# Mutating a helical minibinder against methylated-DNA--protein-cysteine methyltransferase

The binder covers a long strip of this gammaproteobacterial DNA repair protein. A charged patch lies at one end, a strand and a proline-containing loop cross the middle beside a helix, and the target's C-terminal tail forms the other end. The binder, 80 residues long, lays two helices along this surface.

Target: MTNLFNRYHTTLASPLGEVLITGDGEHINGVYLTQHKDFLALKQNSQRQADVFEQACQQLQEYFAGTRQQFDLPLKQPGTEFQQTVWQALQKLPAGKTVSYGDICQAINKPRAFQAVGAANGANKIAIIVPCHRVVGKNGSLTGYAGGLTAKQWLLDHEKGHSIR

Starting binder: SDDDEEEEEEEEDARFAARFHTLWEALGELQIRYERLSRSGGGSDEEKRRVRRQYQQTRKAYLALTAEYREVRRRRRRRR

Predicted structure:
Amino acid sequence: MTNLFNRYHTTLASPLGEVLITGDGEHINGVYLTQHKDFLALKQNSQRQADVFEQACQQLQEYFAGTRQQFDLPLKQPGTEFQQTVWQALQKLPAGKTVSYGDICQAINKPRAFQAVGAANGANKIAIIVPCHRVVGKNGSLTGYAGGLTAKQWLLDHEKGHSIR
Amino acid sequence: SDDDEEEEEEEEDARFAARFHTLWEALGELQIRYERLSRSGGGSDEEKRRVRRQYQQTRKAYLALTAEYREVRRRRRRRR
């Protein structure tokens, strides 16, 4: 069976450096930050095609500019049914707030699935848009992030906004 | 060639990313300074107003950079 995900890519400049966006022409399949272990391989193994990603780039630019906190884009990433359940729960998390892994367990009605939820959160391929960075440890510790903990903290700080009027 | 054009675009994007990062860091520093002046209760109104004006100018520069980058990306698409 041929895998059709990540056929195309583009890159976008951001305050976090280069952002890689991947897709199949119809859906966004991934968003990656430079520290992600697969960043270079995904870029090298896909066709650069900027016009495929006009809406994704516009919405991400608005996010980085602070004028957008929610995304309206067609998303599709491969994963198990459990992973899909976790990622859908993540998409309901509002910008500017964090939740614990236990909160996600509660939301998906699997209150003891902490380790599996953590693994599914870390397996998210669509950074920022599917907001896995908003899940933190119960004491507020960042714990992990595929794009690196500096980027995770940046995203959280950015989403809280700047309060000067 | 296509490879040379892609390299030029990547180099240009790296320069934009550095400019975005610099402006974002400046906004963060101004935010921290403003909050410090407000918490101390003793920061002069003049100094707080000066920091706020500087923040607003830097924010405007960030938004202008966003618009500039969007226009650059739009021109790239039209050439193809």
């Amino acid at each position: 069976m041929t895998n059709l995900f990540n056929r195309y890519h583009t890159t976008l400049a951001s305050p976090l450096g280069e952002v890689l966006i991947t897709g199949d022409g119809e859906h966004i399949n991934g968003v990656y930050l430079t520290q992600h272990k697969d960043f270079l391989a995904l870029k090298q193994n896909s066709q650069r095609q900027a016009d495929v990603f006009e809406q994704a780039c516009q919405q991400l630019q608005e996010y980085f500019a602070g004028t957008r906190q929610q995304f309206d884009l067609p998303l599709k990433q491969p994963g198990t049914e459990f992973q899909q359940t976790v990622w859908q729960a993540l998409q309901k998390l509002p910008a500017g707030k964090t939740v614990s892994y236990g909160d996600i367990c509660q939301a998906i009605n699997k209150p003891r699935a902490f380790q599996a939820v953590g693994a599914a959160n870390g397996a998210n391929k669509i950074a920022i848009i599917v907001p896995c960075h908003r899940v933190v440890g119960k004491n507020g510790s960042l714990t992990g992030y595929a794009g690196g903990l500096t980027a995770k903290q940046w995203l959280l700080d950015h989403e809280k906004g700047h309060s000067i009027r | 060639s296509d490879d040379d054009e892609e390299e030029e675009e990547e180099e240009e994007d790296a320069r934009f990313a550095a400019r975005f990062h610099t402006l974002w860091e400046a906004l963060g520093e101004l935010q921290i300074r403003y909050e410090r002046l407000s918490r101390s209760g003793g920061g002069s109104d003049e100094e707080k107003r000066r920091v706020r004006r500087q923040y607003q100018q830097t924010r405007k520069a960030y938004l202008a950079l966003t618009a500039e980058y969007r226009e650059v990306r739009r021109r790239r698409r039209r050439r193809r």

All structures and binding effects here are predicted by computer, not measured at the bench. Each mutant is compared with its parent, the best design so far. Target residues are marked as such, and all others are the binder's.

## 1. D13G, A17L, Y34I

This mutant is far inferior to the parent by the score, and it docks differently. The small A17 rests against target A13 and G17, whereas leucine meets target Q61 instead. I34 gives up the tyrosine's contact with target I164, and G13 makes no lasting contact. Leucine may be too bulky beside the loop, but glycine could also weaken the first helix.

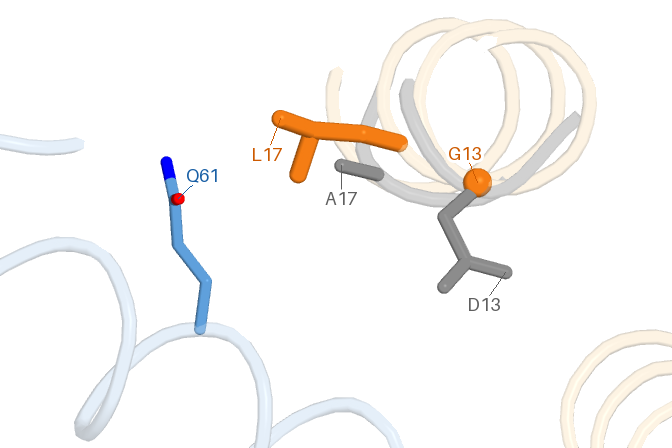
A17L and D13G near target Q61, with the old binder overlaid on the new pose, old side chains gray, new ones orange and target residues blue. The close-ups each come from a single predicted structure, whose polar contacts are dashed; some don't hold up in repeat predictions, and the text doesn't count them.

## 2. E6D, Q31E

The score places this pair far below the parent. D6 stays against target R48 and adds a salt bridge, although E10 loses its own to that arginine. Q31 packs against target H162 and I164 and hydrogen-bonds to target S163 and the tail's backbone; glutamate keeps only the I164 contact. A carboxylate cannot donate hydrogen bonds as an amide does, which may explain the loss.

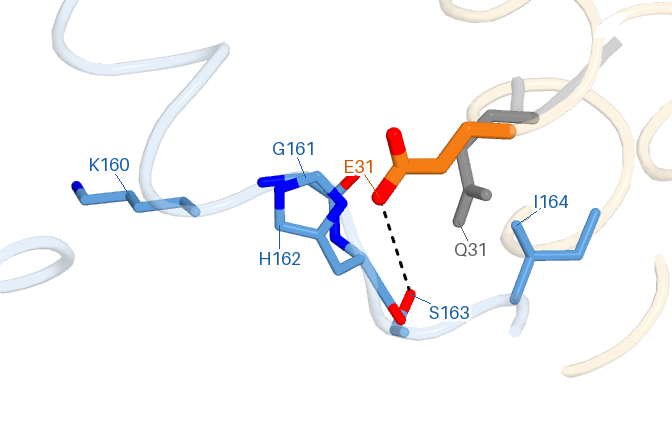
Q31E beside target H162, S163 and I164.

## 3. E10Q, R70H

Here the result is far inferior, and no reliable docking emerges. In the parent, E10 forms salt bridges with target K43 and R48, while R70 only grazes target Q61 and E62. Neutralizing position 10 is the likelier cause, though the two mutations are not separated.

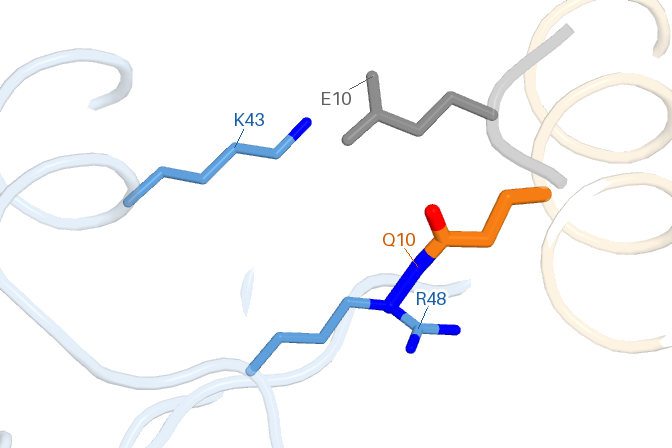
E10Q with target K43 and R48.

## 4. W24N, R73F, R77K

By the score, these three are much inferior to the parent. N24 still reaches target P15 and W154, but offers less surface than tryptophan. F73 lies against target L12 and C57 without the arginine's hydrogen bonds to target T10 and T11. K77 keeps the salt bridge to target E54 but loses the packing there and on target D51. Neighboring H21 also slips off target P15.

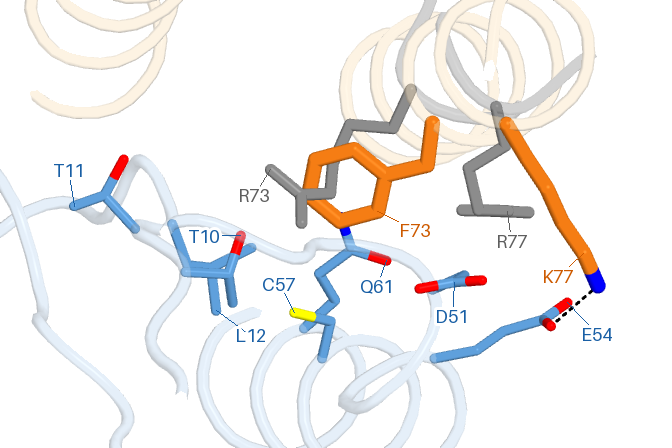
R73F and R77K near target T10, T11, L12, D51, E54 and C57.

## 5. W24I, Y62V

The mutant falls far short of the parent. Isoleucine retains contact with target P15 and W154. Valine, however, loses everything Y62 provides: packing on target P15, F64 and A65, and a hydrogen bond to the F64 backbone. H21 lets go of the proline too. Removing both aromatic side chains probably leaves this nonpolar patch poorly covered.

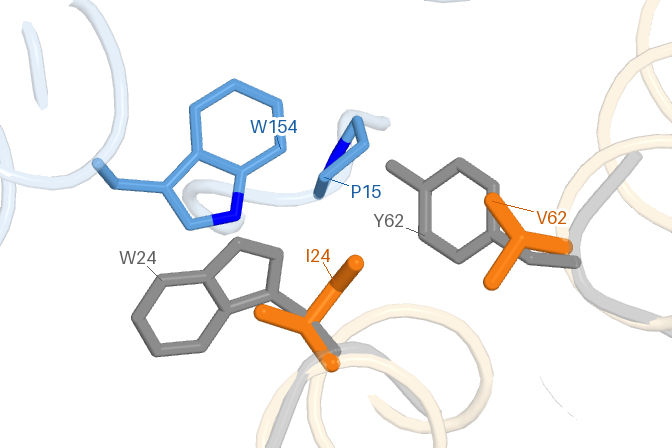
W24I and Y62V near target P15 and W154, with the old binder overlaid on the new pose.

## 6. A17S, Q31K

This pair is superior by the score and becomes the parent. Serine remains small enough to sit against target G17, and adds a hydrogen bond to the backbone of target S14. K31 trades the glutamine's bonds for one to the backbone of target G161, and packs on that glycine and target H162. An amine should suit the exposed carbonyls at the end of a helix. R52, Y55 and Q56 each lose a tail contact, and either mutation could account for the net gain.

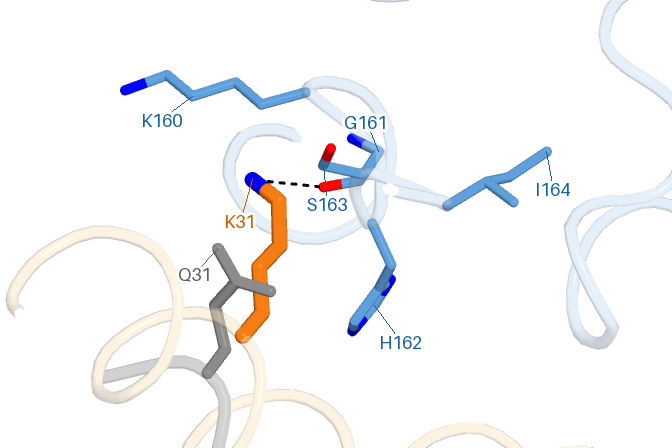
Q31K beside target G161, H162, S163 and I164.

## 7. E6R, D13T, L27I

The score is essentially unchanged, so the parent stays. R6 gives up the glutamate's packing and backbone hydrogen bond with target R48, and brings two positive charges together. T13 keeps the contact with target A13 and adds target E18, while position 27 only brushes target H162 either way. These positions may be tolerant, or their effects may cancel.

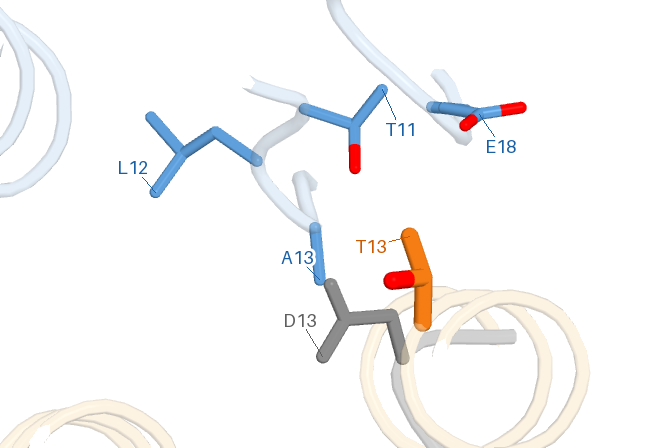
D13T near target A13 and E18.

## 8. F16W, R73K

A far inferior mutant results, without a dependable docked structure. In this parent, R73 packs on target L12 and C57 and pairs with target E54, and a shorter lysine may not manage all that. F16 hardly contacts target A13, so its contacts say little about the effect of a larger ring.

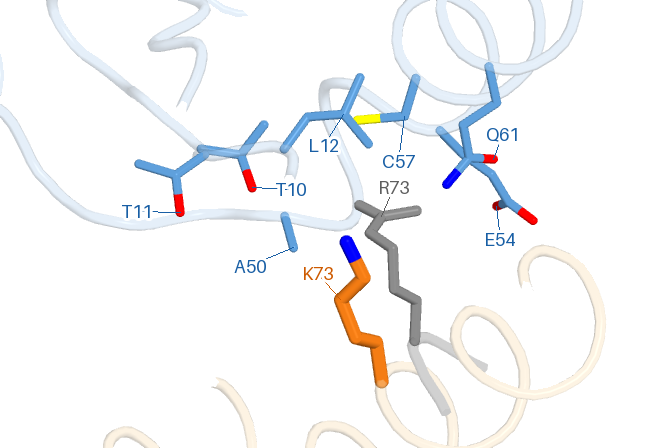
R73K near target L12, E54 and C57.

## 9. E35M, R59Q, Y62F

This combination is inferior by the score. Position 35 has no lasting target contact before or after. Q59 loses the arginine's hydrogen bond to the backbone of target A65. F62 preserves the packing on target P15, F64 and A65, but lacks the hydroxyl to bond with the F64 backbone. The two lost bonds plausibly contribute, as may W24 losing its bond to target H158.

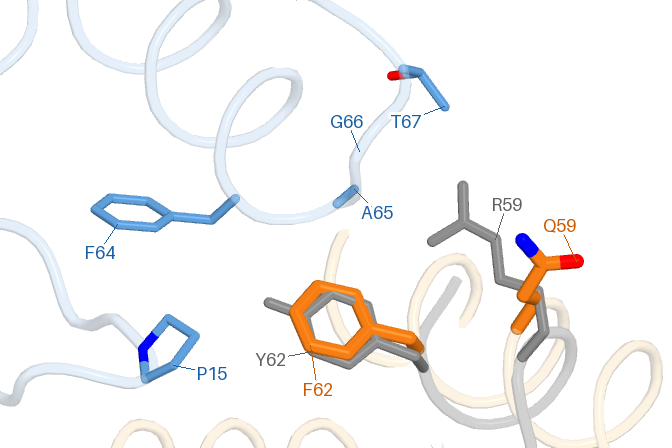
Y62F and R59Q beside target P15, F64 and A65.

## 10. Y69E, R80S

The parent is superior to this mutant, whose pose shifts. Y69 lies across target L12, A13 and Q61 and hydrogen-bonds to the A13 backbone; glutamate offers only a bond to target Q61. S80 removes a positive charge near target R48, yet E6 and E9 lose contacts with that arginine. The tyrosine probably helps hold the second helix in register.

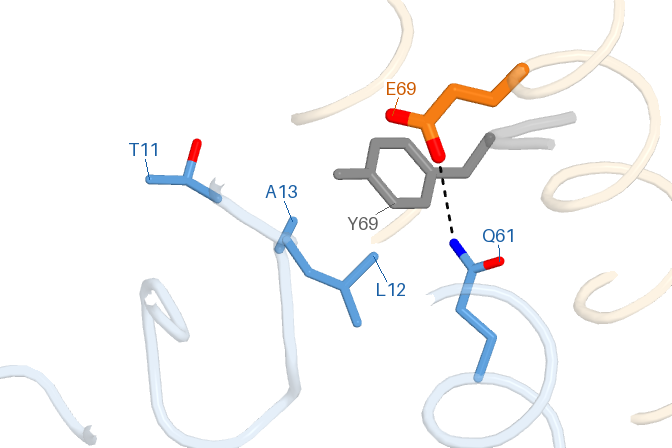
Y69E near target L12, A13 and Q61.

## 11. R73K, R77Q

The score again rates the mutant inferior. K73 touches target L12 and bonds to the backbone of target T11, but misses target C57 and E54. Q77 only skims target D51 and E54, which the arginine packs against. Both salt bridges to target E54 are gone, a likely cost. Since this mutant docks with K73, lysine alone probably does not explain the uncertain docking of mutant 8.

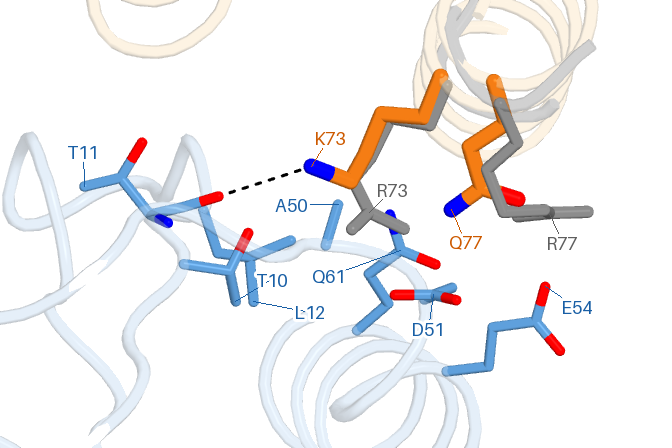
R73K and R77Q near target T11, L12, D51 and E54.

## 12. Y34N, R73W

This one proves inferior by a wide margin. N34 gains contact with target I164, where the tyrosine only grazes target R165. W73 covers target L12, A50 and C57 but cannot form the salt bridge to target E54. Farther away, H21 and W24 both leave target P15, suggesting that the new packing comes at the expense of the central fit.

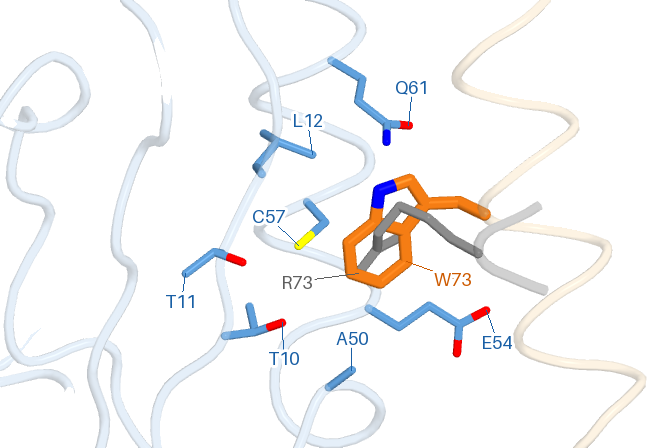
R73W among target L12, A50, E54 and C57.

## 13. E9Q, E10D, W24Y

The score finds this mutant superior, and it takes over as parent. Q9 replaces a salt bridge to target R48 with a hydrogen bond. D10 keeps both salt bridges to target K43 and R48, and remains close to the like-charged target E18. Y24 preserves the tryptophan's packing on target P15, W154 and H158 and its bond to H158, then adds a bond to target H162. That extra bond is an attractive explanation, but the mutation is not tested alone, and Y62 loses its bond to the target F64 backbone.

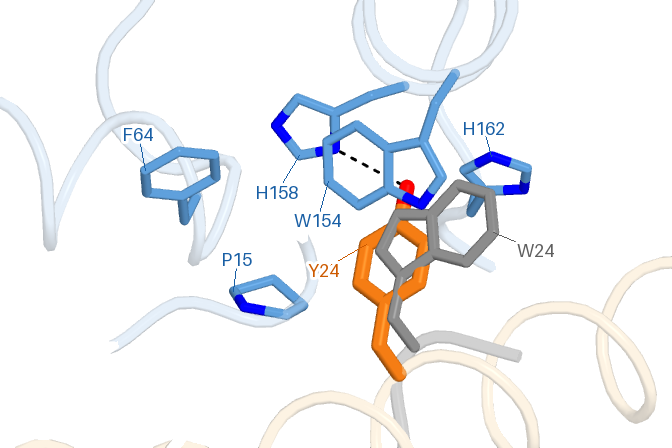
W24Y among target P15, W154, H158 and H162.

## 14. H21R, R59K

These mutations leave the score about level, and the parent is retained. R21 still packs on target P15, though without the histidine's hydrogen bond to its backbone. K59 reproduces the arginine's bond to the backbone of target A65. Packing may be what counts at 21, and a long donor at 59, although a regained salt bridge between R73 and target E54 could mask a loss.

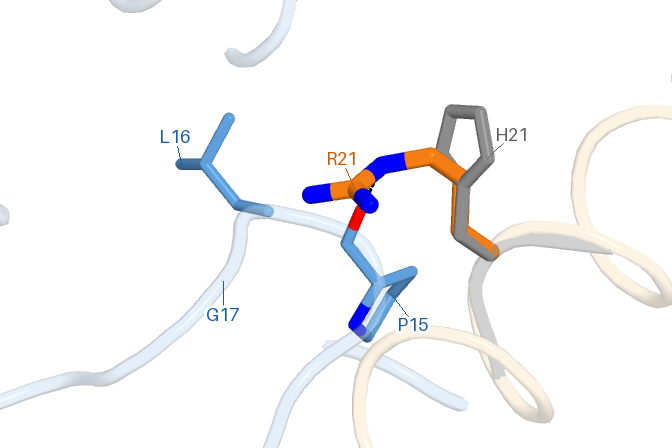
H21R beside target P15.

## 15. D10T, S17A, Y62W

The outcome is far inferior by the score. T10 loses the salt bridges to target K43 and R48. A17 packs on target A13 and G17 but gives up the serine's bond to the target S14 backbone. W62 adds target P15 to the tyrosine's contact with target A65, evidently without compensating. As in mutant 3, removing the charge at position 10 accompanies a large drop.

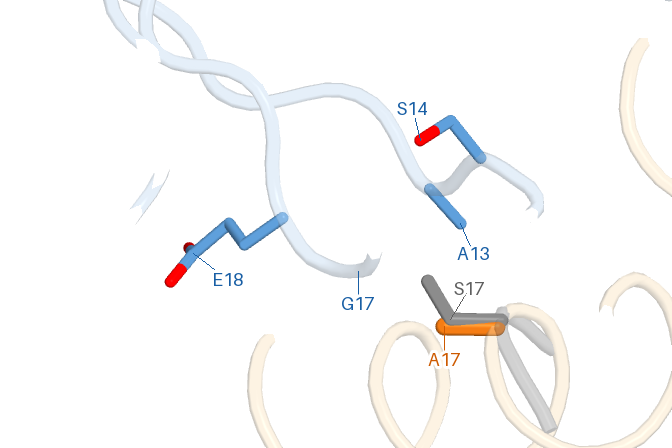
S17A near target A13, S14 and G17.

## What the target wants

The best design is mutant 13, carrying E9Q, E10D, A17S, W24Y and Q31K. It is far superior to the start by the score, with a confidently predicted interface.

Final binder: SDDDEEEEQDEEDARFSARFHTLYEALGELKIRYERLSRSGGGSDEEKRRVRRQYQQTRKAYLALTAEYREVRRRRRRRR

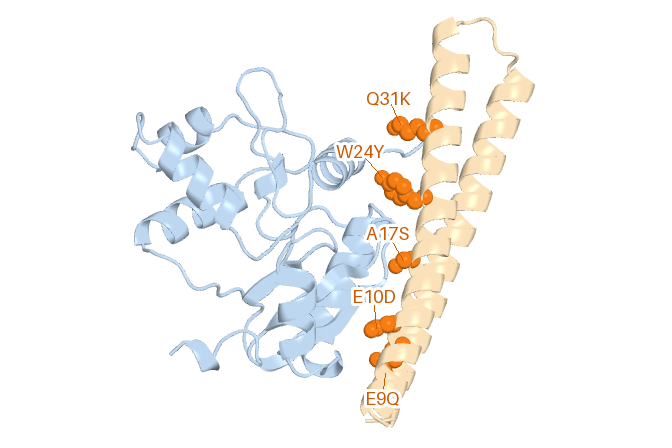
The final complex, with the target pale blue, the binder pale orange and side chains that differ from the start as orange spheres.

Because the mutations come in groups, these preferences are inferences. At the charged end, the predictions favor a carboxylate at position 10 facing target K43 and R48, and arginines at 73 and 77 that combine packing with a positive charge near target E54.

In the middle, they favor a small hydrogen-bonding residue at 17 and aromatic cover around target P15. F20 and H21 lie against that proline, and Y24 spans it and target W154 while bonding to target H158 and H162. The second helix does best with tyrosines at 62 and 69, against target A65 and the L12–A13 strand, and a long donor at 59 for the target A65 backbone. Toward the tail, lysine at 31 fits beside target G161 and H162.

The predictions argue against a neutral residue at 10, bulk at 17, smaller nonaromatic side chains at 24 and 62, acids at 31 and 69, and aromatics at 73.